Antibody Fv design against a phage gp6-like head-tail connector protein

Target, the gp6-like connector protein from Limosilactobacillus mucosae: MLTEQFYKHWSGDKLDSIQCDTRFVDDINDDLQYFIDAETGMCCDDGYTRDELSLYVDDDKLIDEIMKVACHRYGCEMFGDEIRAEHPEQVLQAMMTVYAWIVFSKEMK

Starting Fv: VH: QVQLVETGGGLVQPGGSLRLSCEASEITISGSKMTWVRQAPGKGLEWVSLIRGKFTAYLSDSLKGRFTVSRDNSKNTMNLEMNSLRAGDTAVYYCARLSEKKPGILDVWGQGTTVTVSS VL: AIQLTQSPSSLSASVGDRVTITCQATHDVNNLLNWYQQKPGKAPKLLIYDATKLHTGVPSRFSGSGFGTTFTFTISSLQPEDIATYFCHQYNVRSGIFGPGTKVEIK

Modelled complex:
Amino acid sequence: MLTEQFYKHWSGDKLDSIQCDTRFVDDINDDLQYFIDAETGMCCDDGYTRDELSLYVDDDKLIDEIMKVACHRYGCEMFGDEIRAEHPEQVLQAMMTVYAWIVFSKEMK
Amino acid sequence: QVQLVETGGGLVQPGGSLRLSCEASEITISGSKMTWVRQAPGKGLEWVSLIRGKFTAYLSDSLKGRFTVSRDNSKNTMNLEMNSLRAGDTAVYYCARLSEKKPGILDVWGQGTTVTVSS
Amino acid sequence: AIQLTQSPSSLSASVGDRVTITCQATHDVNNLLNWYQQKPGKAPKLLIYDATKLHTGVPSRFSGSGFGTTFTFTISSLQPEDIATYFCHQYNVRSGIFGPGTKVEIK
């Protein structure tokens, strides 16, 4: 079970999302975050994971394939650049799978 | 031509507030990753903030609590709210866009707007 | 936190000279290091990204090399229009940091 902090994002008086700061970290030791989109009610990573992957991979087709495999594994979908799923653990598992790929690609020479 | 124009700079006393705006042409700010970078007179460049996603934004640790960055999609602007201003905040403030293909690369810059904090 | 240093802080060279600037990071930054040119009174302009890659429209006399903590920026044959300050820039998806800059002048 994740221990988390939640807070809200607003555009004026309209709620945009609820952010969760998790105990998990990315490849540079920053806290992994997910969002509950107020409009859709779905969980997402706001495109963070694909952005991180694109720092280390130049080939957009390879990026898309890595993201597709990670999302399929945990019942997520790619919606634009974001990982999207009904439940936060699905999004987190997909994110961590991509970060594992990044770590291995950087460290295994 | 993609252009970014900063406005809102000026002279302000210590402790005062200013709001900077970055207006974009030929691109939609709602779909863009945008940053603020400042440069004190005769000094180097200092990162201030980034709006990366629909919900995510980041500020330099030293400026948290005094500065806030936001997007106004109806006006196609990015804004920097600056409060409790100090002499050390005197700088030219640039807005810049991150490349769509390579996040972290600042490929379009505005001309800058000058903020002077002086009594 | 990562800090960047540059050497030299300034230099003066003749037209046609080879100019070399070094950027040093306190921590391993992989290839995530860029080089920007700033002419007096102007906004910075991207020259080199990801340590070695030339940005579109940048003359081929500019090049970069390095990986990890030590990076080099080179102008193979200095031209009068290259009078500027050159900054290295380290980045990730949340933030960036700039080196202190190297001022390049013509003798």
């Amino acid at each position: 079970m994740l221990t988390e902090q939640f807070y809200k994002h607003w555009s004026g008086d309209k709620l945009d999302s609820i952010q969760c700061d998790t105990r998990f970290v990315d490849d540079i030791n920053d806290d992994l975050q997910y969002f509950i989109d107020a409009e859709t009610g779905m969980c997402c990573d706001d495109g963070y994971t694909r952005d991180e992957l694109s720092l280390y991979v130049d080939d957009d087709k390879l990026i898309d394939e890595i993201m597709k495999v990670a999302c399929h594994r945990y019942g997520c979908e790619m919606f634009g650049d974001e990982i999207r799923a009904e439940h936060p653990e699905q999004v987190l598992q997909a994110m961590m799978t991509v970060y594992a790929w990044i770590v291995f690609s950087k460290e295994m020479k | 031509q993609v252009q970014l124009v900063e406005t809102g700079g000026g002279l302000v006393q210590p402790g005062g507030s200013l709001r900077l705006s970055c207006e974009a042409s030929e691109i939609t700010i709602s779909g863009s990753k945008m940053t603020w970078v400042r440069q004190a007179p005769g000094k180097g460049l200092e990162w201030v903030s980034l709006i990366r996603g629909k919900f995510t934004a980041y500020l330099s640790d030293s400026l948290k609590g005094r500065f806030t960055v936001s997007r106004d999609n109806s006006k196609n602007t990015m804004n920097l709210e600056m409060n409790s201003l100090r002499a050390g905040d005197t700088a030219v403030y640039y807005c810049a866009r991150l490349s769509e293909k390579k996040p972290g690369i600042l490929d379009v810059w505005g001309q800058g707007t000058t903020v002077t904090v002086s009594s | 936190a990562i800090q960047l240093t540059q050497s030299p802080s300034s230099l003066s060279a003749s037209v046609g000279d080879r100019v070399t600037i070094t950027c040093q990071a306190t921590h391993d930054v992989n290839n995530l290091l860029n080089w920007y040119q700033q002419k007096p009174g102007k906004a910075p302009k991207l020259l080199i990204y990801d340590a070695t890659k030339l940005h579109t429209g940048v003359p081929s006399r500019f090049s970069g090399s390095g990986f990890g903590t030590t990076f080099t920026f080179t102008i193979s044959s200095l031209q009068p229009e290259d009078i500027a300050t050159y900054f290295c820039h380290q980045y990730n998806v949340r933030s960036g940091i700039f080196g202190p800059g190297t001022k390049v002048e013509i003798k």

Binder residues carry H: (heavy chain) or L: (light chain), and unprefixed residues belong to the target. Numbering is sequential along each chain. All structures and binding outcomes were computed rather than measured.

The site was largely acidic, with hydrophobic patches. In the starting model, CDR-H2 lay against Phe35, Asp37 and Asp46, while H:Lys33 and H:Arg52 paired with Asp51. CDR-H3 and the light chain covered the helical stretch bearing Tyr48, Leu55 and Tyr56, and L:Arg94 reached Asp30 in a loop. Each mutant was built on and compared with the baseline, the best design up to that point.

1. With H:tyrosine 58 to isoleucine and L:asparagine 31 to glutamine in place, the binder was predicted to underperform the baseline. H:Tyr58 had grazed Gln33 and Tyr48, and isoleucine grazed only Gln33. The longer L:Gln31 gained a hydrogen bond to the Leu55 backbone, but L:Lys53 lost its salt bridge to Asp58 and H:Lys102 its bond to the Ser54 backbone. Neither swap could be singled out.

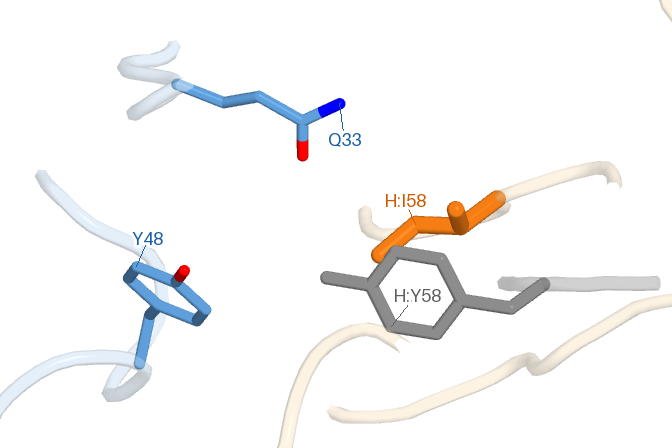
H:tyrosine 58 to isoleucine near Gln33 and Tyr48, with the old side chain gray, the new one orange and target residues blue. Throughout, dashed lines are the polar contacts of just the one model drawn; the text goes by what most predictions agree on, which may be fewer bonds.

2. Under H:arginine 52 to asparagine and L:aspartate 50 to serine, the interface was predicted to become far weaker. H:Arg52 had paired with Asp51, rested against Tyr48 and hydrogen-bonded to the Asp46 backbone. The mutant could not be placed reliably on the target. Losing arginine's reach and charge probably outweighed any relief from removing the negative L:Asp50 beside Asp58.

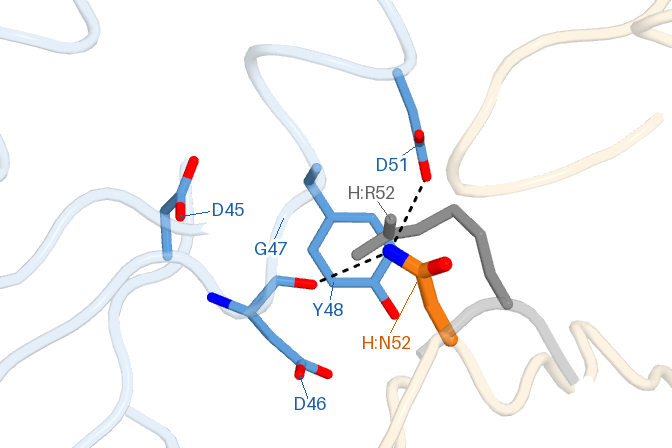
H:arginine 52 to asparagine, with Asp46, Tyr48 and Asp51.

3. The mutant with H:proline 103 to alanine and L:arginine 94 to proline was a worse predicted binder than the baseline. H:Pro103 had sat against Asp51 and Leu55, which alanine only brushed. L:Arg94 had formed a salt bridge with Asp30 and hydrogen bonds to Tyr48 and the Asp31 backbone. Proline, uncharged and unable to donate a hydrogen bond, kept none of these, and neighbouring L:Val93 came away from Asp51 and Leu55.

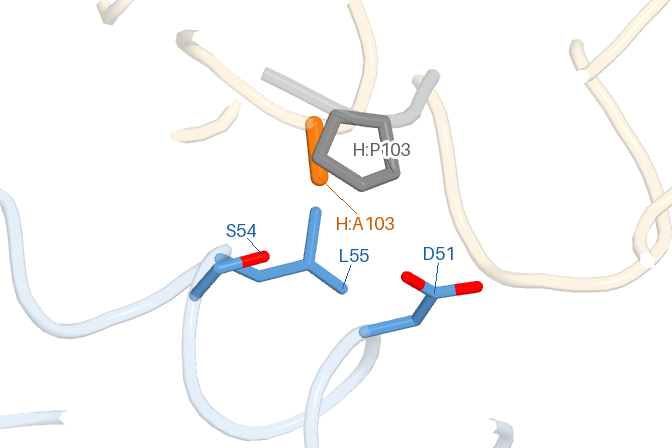
H:proline 103 to alanine, with Asp51, Ser54 and Leu55.

4. With H:lysine 54 to asparagine and H:threonine 56 to tyrosine, the binder was predicted to fall far short of the baseline. The lysine had paired with Asp37 and Glu39, and the threonine had touched Phe35 and hydrogen-bonded to Asp46. No trustworthy model of the complex emerged, so lost charge and crowding by the tyrosine ring remained only possible explanations.

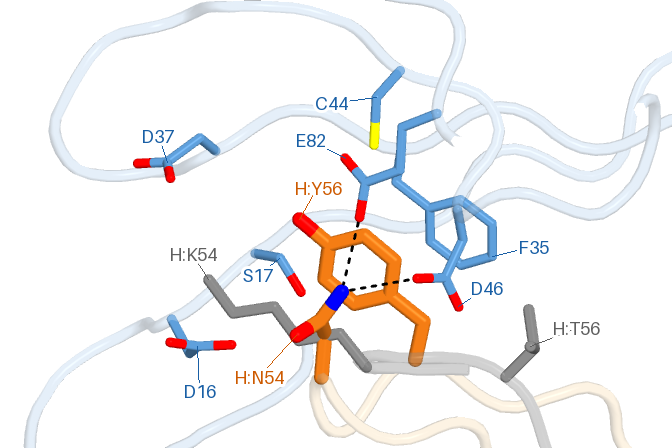
H:lysine 54 to asparagine and H:threonine 56 to tyrosine, with Phe35, Asp37 and Asp46.

5. Under H:alanine 57 to valine and L:serine 95 to arginine, the modelled interface became stronger, and both swaps were carried forward. Neither original residue had held a steady contact, nor did H:Val57. L:Arg95, however, joined L:Arg94 in pairing with Asp30. This added positive charge at the acidic loop was the likeliest benefit, although an indirect effect of the valine could not be excluded.

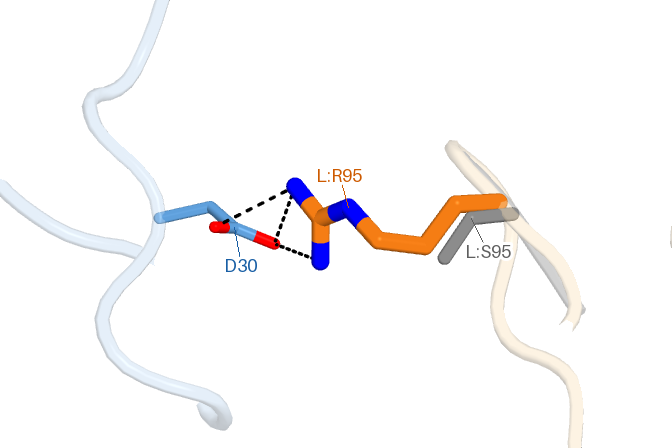
L:serine 95 to arginine, with Asp30.

6. The mutant with H:phenylalanine 55 to tyrosine and H:proline 103 to leucine was predicted to bind about as well as the baseline, which was retained. H:Tyr55 hydrogen-bonded to Asp37 but gave up packing against Asp16 and Cys44, and H:Lys54 lost its Asp37 salt bridge. H:Leu103 touched Leu55 as well as Asp51. The gains and losses apparently cancelled.

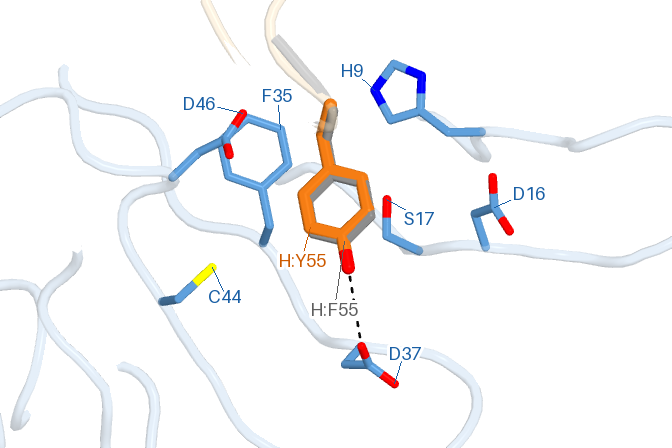
H:phenylalanine 55 to tyrosine, with Ser17, Phe35, Asp37 and Asp46.

7. With H:arginine 52 to leucine, H:tyrosine 58 to leucine and L:arginine 94 to asparagine, the binder was predicted to underperform the baseline by a wide margin. H:Leu52 still lay against Tyr48 but had no polar group for Asp46 or Asp51. H:Leu58 lost the hydrogen bond to Gln33, and L:Asn94 made no lasting contact. Removing salt bridges from both chains at once probably accounted for much of the drop.

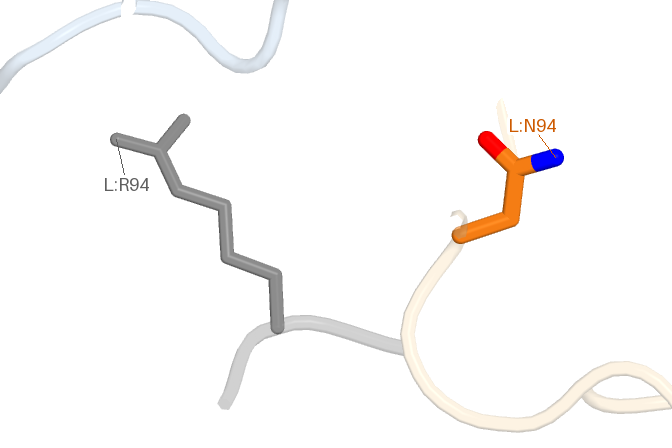
L:arginine 94 to asparagine, with the old binder overlaid on the new pose and no target residue near enough to draw.

8. Under L:asparagine 30 to aspartate and L:arginine 95 to lysine, the interface was expected to become weaker. L:Asp30 stayed against Tyr56 and gained a salt bridge to Lys109. L:Lys95, despite keeping the charge, no longer held the target's Asp30, perhaps because lysine is shorter and offers fewer hydrogen-bonding geometries than arginine. The links from H:Lys102 to Asp58 and the L:Arg94 hydrogen bond to Tyr48 also disappeared.

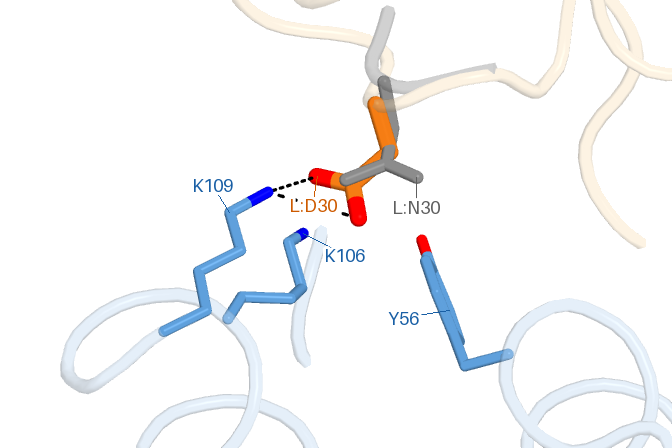
L:asparagine 30 to aspartate, with Tyr56, Lys106 and Lys109.

9. The mutant with H:lysine 33 to arginine, H:threonine 56 to glycine and L:asparagine 92 to threonine was a better predicted binder and became the baseline. H:Arg33 kept the Asp51 salt bridge and L:Thr92 the Ile28 contact, while H:Gly56 held Asp46 through its backbone alone. H:Arg52 gained a bond to the Gly47 backbone, H:Lys54 paired with Glu82, and framework H:Asn73 reached Ser11. Glycine may have let CDR-H2 settle differently, but its share was not isolated.

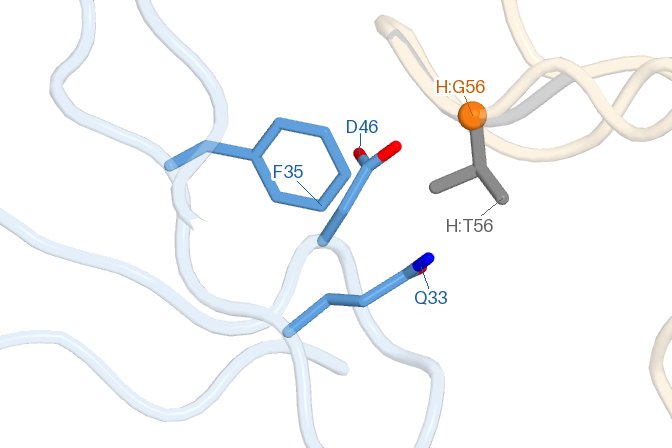
H:threonine 56 to glycine, with Gln33, Phe35 and Asp46.

10. With L:asparagine 30 to tyrosine and L:tyrosine 91 to phenylalanine in place, predicted binding fell far below the baseline. L:Tyr30 kept the Tyr56 contact, added packing against Lys106 and Glu107, and hydrogen-bonded to the latter. L:Phe91 skimmed Leu55 as the tyrosine had. Although H:Asn73 lost its bond to Ser11, the contacts did not explain so large a drop.

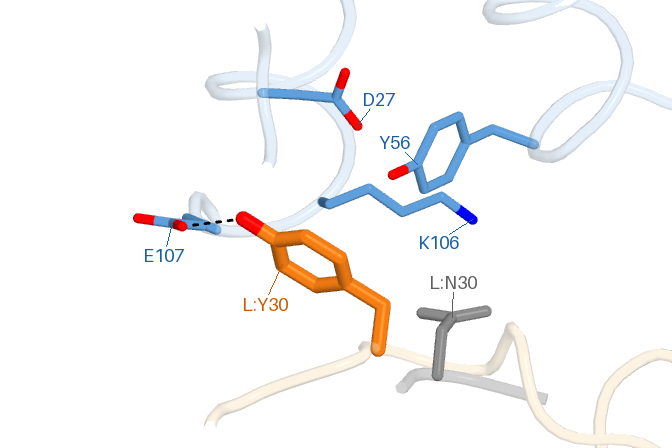
L:asparagine 30 to tyrosine, with Tyr56, Lys106 and Glu107.

11. Under H:arginine 33 to phenylalanine, H:glycine 56 to threonine and H:leucine 106 to methionine, the computed interface became far weaker. Uncharged H:Phe33 lost the Asp51 salt bridge, and neither residue at H:106 engaged the target. H:Thr56 regained Phe35 and its side-chain bond to Asp46, yet H:Arg52 released Gly47, and H:Lys54 released Asp37 and Glu82. This partly reversed the changes in mutant 9, consistent with glycine helping its neighbours reach their partners.

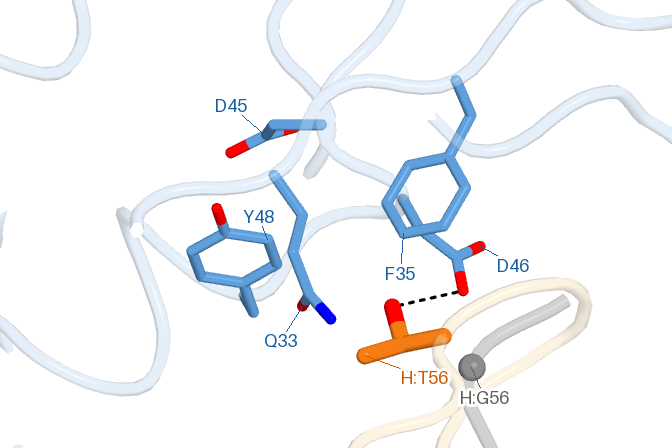
H:glycine 56 to threonine, with Phe35 and Asp46.

12. The mutant with H:lysine 54 to arginine and H:leucine 98 to asparagine was predicted to bind better than the baseline, and both swaps were kept. H:Arg54 paired with Asp37 and Glu82 as lysine had, still close to the positive Arg84. Position H:98 had no stable target contact before or after. New salt bridges joined H:Arg52 to Asp46 and H:Lys101 to Asp60. Arginine's broad charged group may have spanned the acids better, or H:Asn98 may have shifted CDR-H3.

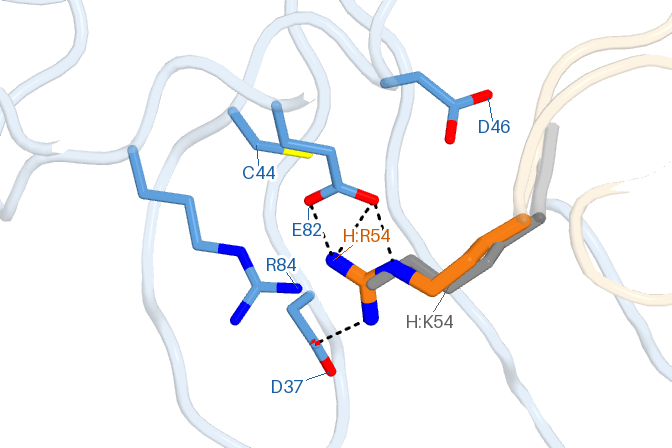
H:lysine 54 to arginine, with Asp37, Glu82 and Arg84.

13. With H:arginine 54 to serine and L:tyrosine 91 to phenylalanine, the binder was expected to underperform the baseline. Short, neutral H:Ser54 kept the backbone bond to Asp46 but lost the salt bridges to Asp37 and Glu82, a plausible cause. L:Phe91 sat more loosely on Leu55, and the links from H:Asn73 to Ser11 and H:Lys101 to Asp60 were gone.

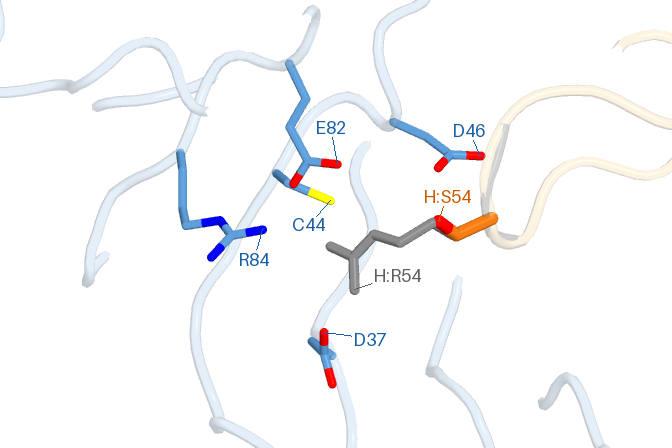
H:arginine 54 to serine, with Asp37, Asp46 and Glu82.

14. Under H:glycine 53 to methionine, L:valine 93 to phenylalanine and L:arginine 95 to threonine, the interface was predicted to become much weaker. H:Met53 reached Gly47 and Asp81, where glycine had only brushed Asp46. L:Phe93 met the same helical residues as valine, while L:Thr95 lost the Asp30 salt bridge. H:Pro103 came off Leu55, and L:Asn30 and L:Leu32 came off Tyr56, suggesting that added bulk had pushed the binder away from the helix.

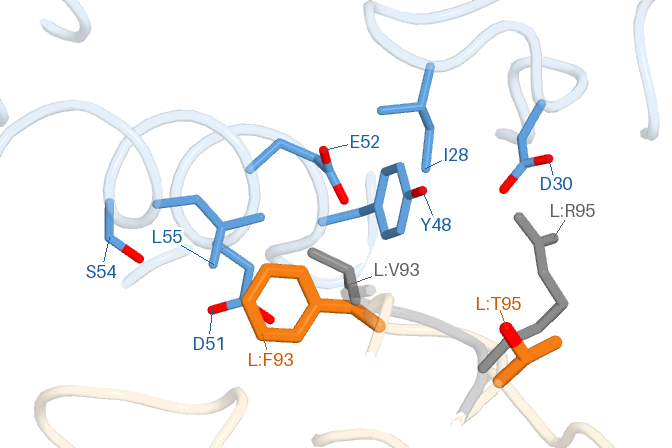
L:valine 93 to phenylalanine and L:arginine 95 to threonine, with Asp30, Tyr48, Asp51, Glu52 and Leu55.

15. The mutant with H:arginine 54 to serine and L:arginine 95 to lysine was a far worse predicted binder than the baseline. Serine again gave up Asp37 and Glu82, although this time L:Lys95 did pair with Asp30. The contacts did not show why the drop exceeded that of mutant 13. Together with mutant 8, it suggested that lysine was an imperfect substitute at L:95 even when the salt bridge formed.

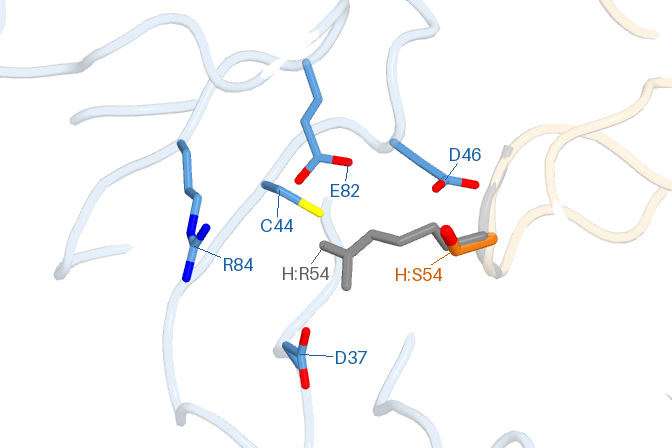
H:arginine 54 to serine, beside Asp37, Glu82 and Arg84.

16. With H:phenylalanine 55 to leucine and H:glycine 56 to arginine in place, the binder was predicted to trail far behind the baseline. H:Phe55 had nestled among Asp16, Ser17, Phe35, Asp37, Cys44 and Asp46, and both original residues had bonded to Asp46 through their backbones. The mutant's position on the target was uncertain. Leucine may have underfilled the ring's space, and arginine may have been too large despite its complementary charge.

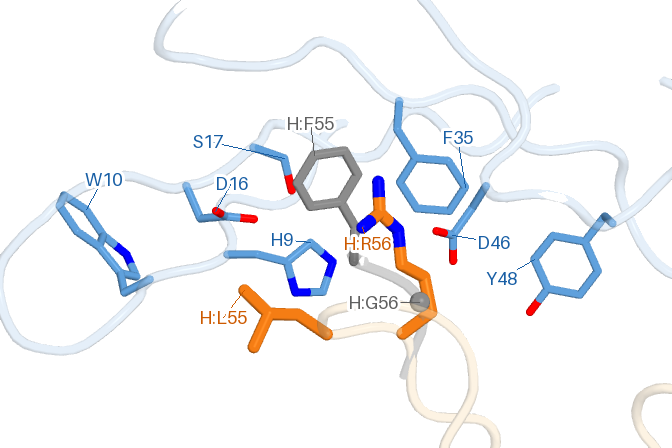
H:phenylalanine 55 to leucine and H:glycine 56 to arginine, with Ser17, Phe35 and Asp46.

17. Under H:arginine 33 to tyrosine, H:phenylalanine 55 to valine and H:valine 57 to tyrosine, the modelled interface became far weaker. H:Tyr33 offered Asp51 a hydrogen bond in place of a salt bridge. The smaller H:Val55 lost Asp16, Asp37, Cys44 and its backbone bond to Asp46. H:Tyr57 leaned more fully on His9, which apparently did not compensate.

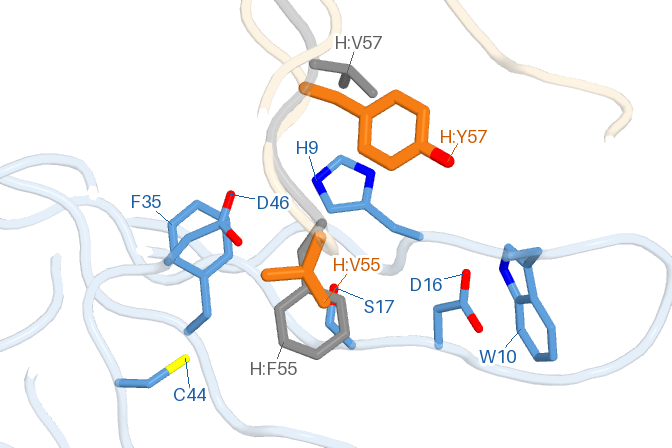
H:phenylalanine 55 to valine and H:valine 57 to tyrosine, with His9, Ser17, Phe35 and Asp46.

18. The mutant with H:phenylalanine 55 to valine and L:leucine 32 to arginine was predicted to bind worse than the baseline. H:Val55 kept its backbone bond to Asp46 but packed against only His9 and Phe35, and H:Arg54 lost Asp37. L:Arg32 preserved leucine's packing and added hydrogen bonds to Tyr56 and the Leu55 backbone. These seemingly could not make up for the missing ring.

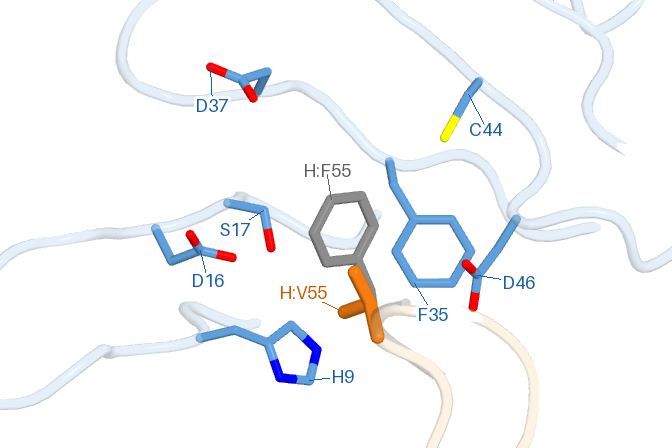
H:phenylalanine 55 to valine, with His9, Phe35, Asp37 and Asp46.

The best design overall was mutant 12, which was predicted to bind far better than the starting Fv, with a confidently modelled interface. It carried H:Val57 and L:Arg95 from mutant 5, H:Arg33, H:Gly56 and L:Thr92 from mutant 9, and its own H:Arg54 and H:Asn98.

Final Fv: VH: QVQLVETGGGLVQPGGSLRLSCEASEITISGSRMTWVRQAPGKGLEWVSLIRGRFGVYLSDSLKGRFTVSRDNSKNTMNLEMNSLRAGDTAVYYCARNSEKKPGILDVWGQGTTVTVSS VL: AIQLTQSPSSLSASVGDRVTITCQATHDVNNLLNWYQQKPGKAPKLLIYDATKLHTGVPSRFSGSGFGTTFTFTISSLQPEDIATYFCHQYTVRRGIFGPGTKVEIK

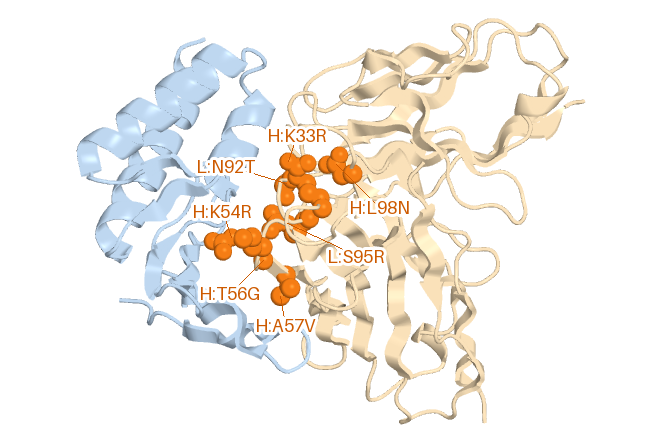
The final complex, with the target pale blue, the binder pale orange and side chains that differ from the start as orange spheres.

Against this target, the predictions favored long, positive side chains facing particular acids: H:Arg33 at Asp51, H:Arg52 at Asp46 and Asp51, H:Arg54 at Asp37 and Glu82, and L:Arg94 and L:Arg95 at Asp30. They also favored an aromatic ring at H:55 against the surface around Phe35, followed by glycine at H:56, with the loop's backbone bonded to Asp46. Compact nonpolar residues at H:103, L:32 and L:93, together with L:Tyr91, covered the helix around Leu55 and Tyr56.

Predicted binding fell in mutants that neutralized those positive positions, put lysine at L:95, replaced the H:55 ring with an aliphatic side chain, or added bulk at H:53, H:56 or L:93. Extra polar contacts from CDR-L1 never came with a net gain. Because every mutant combined swaps, each single-position preference remained an inference.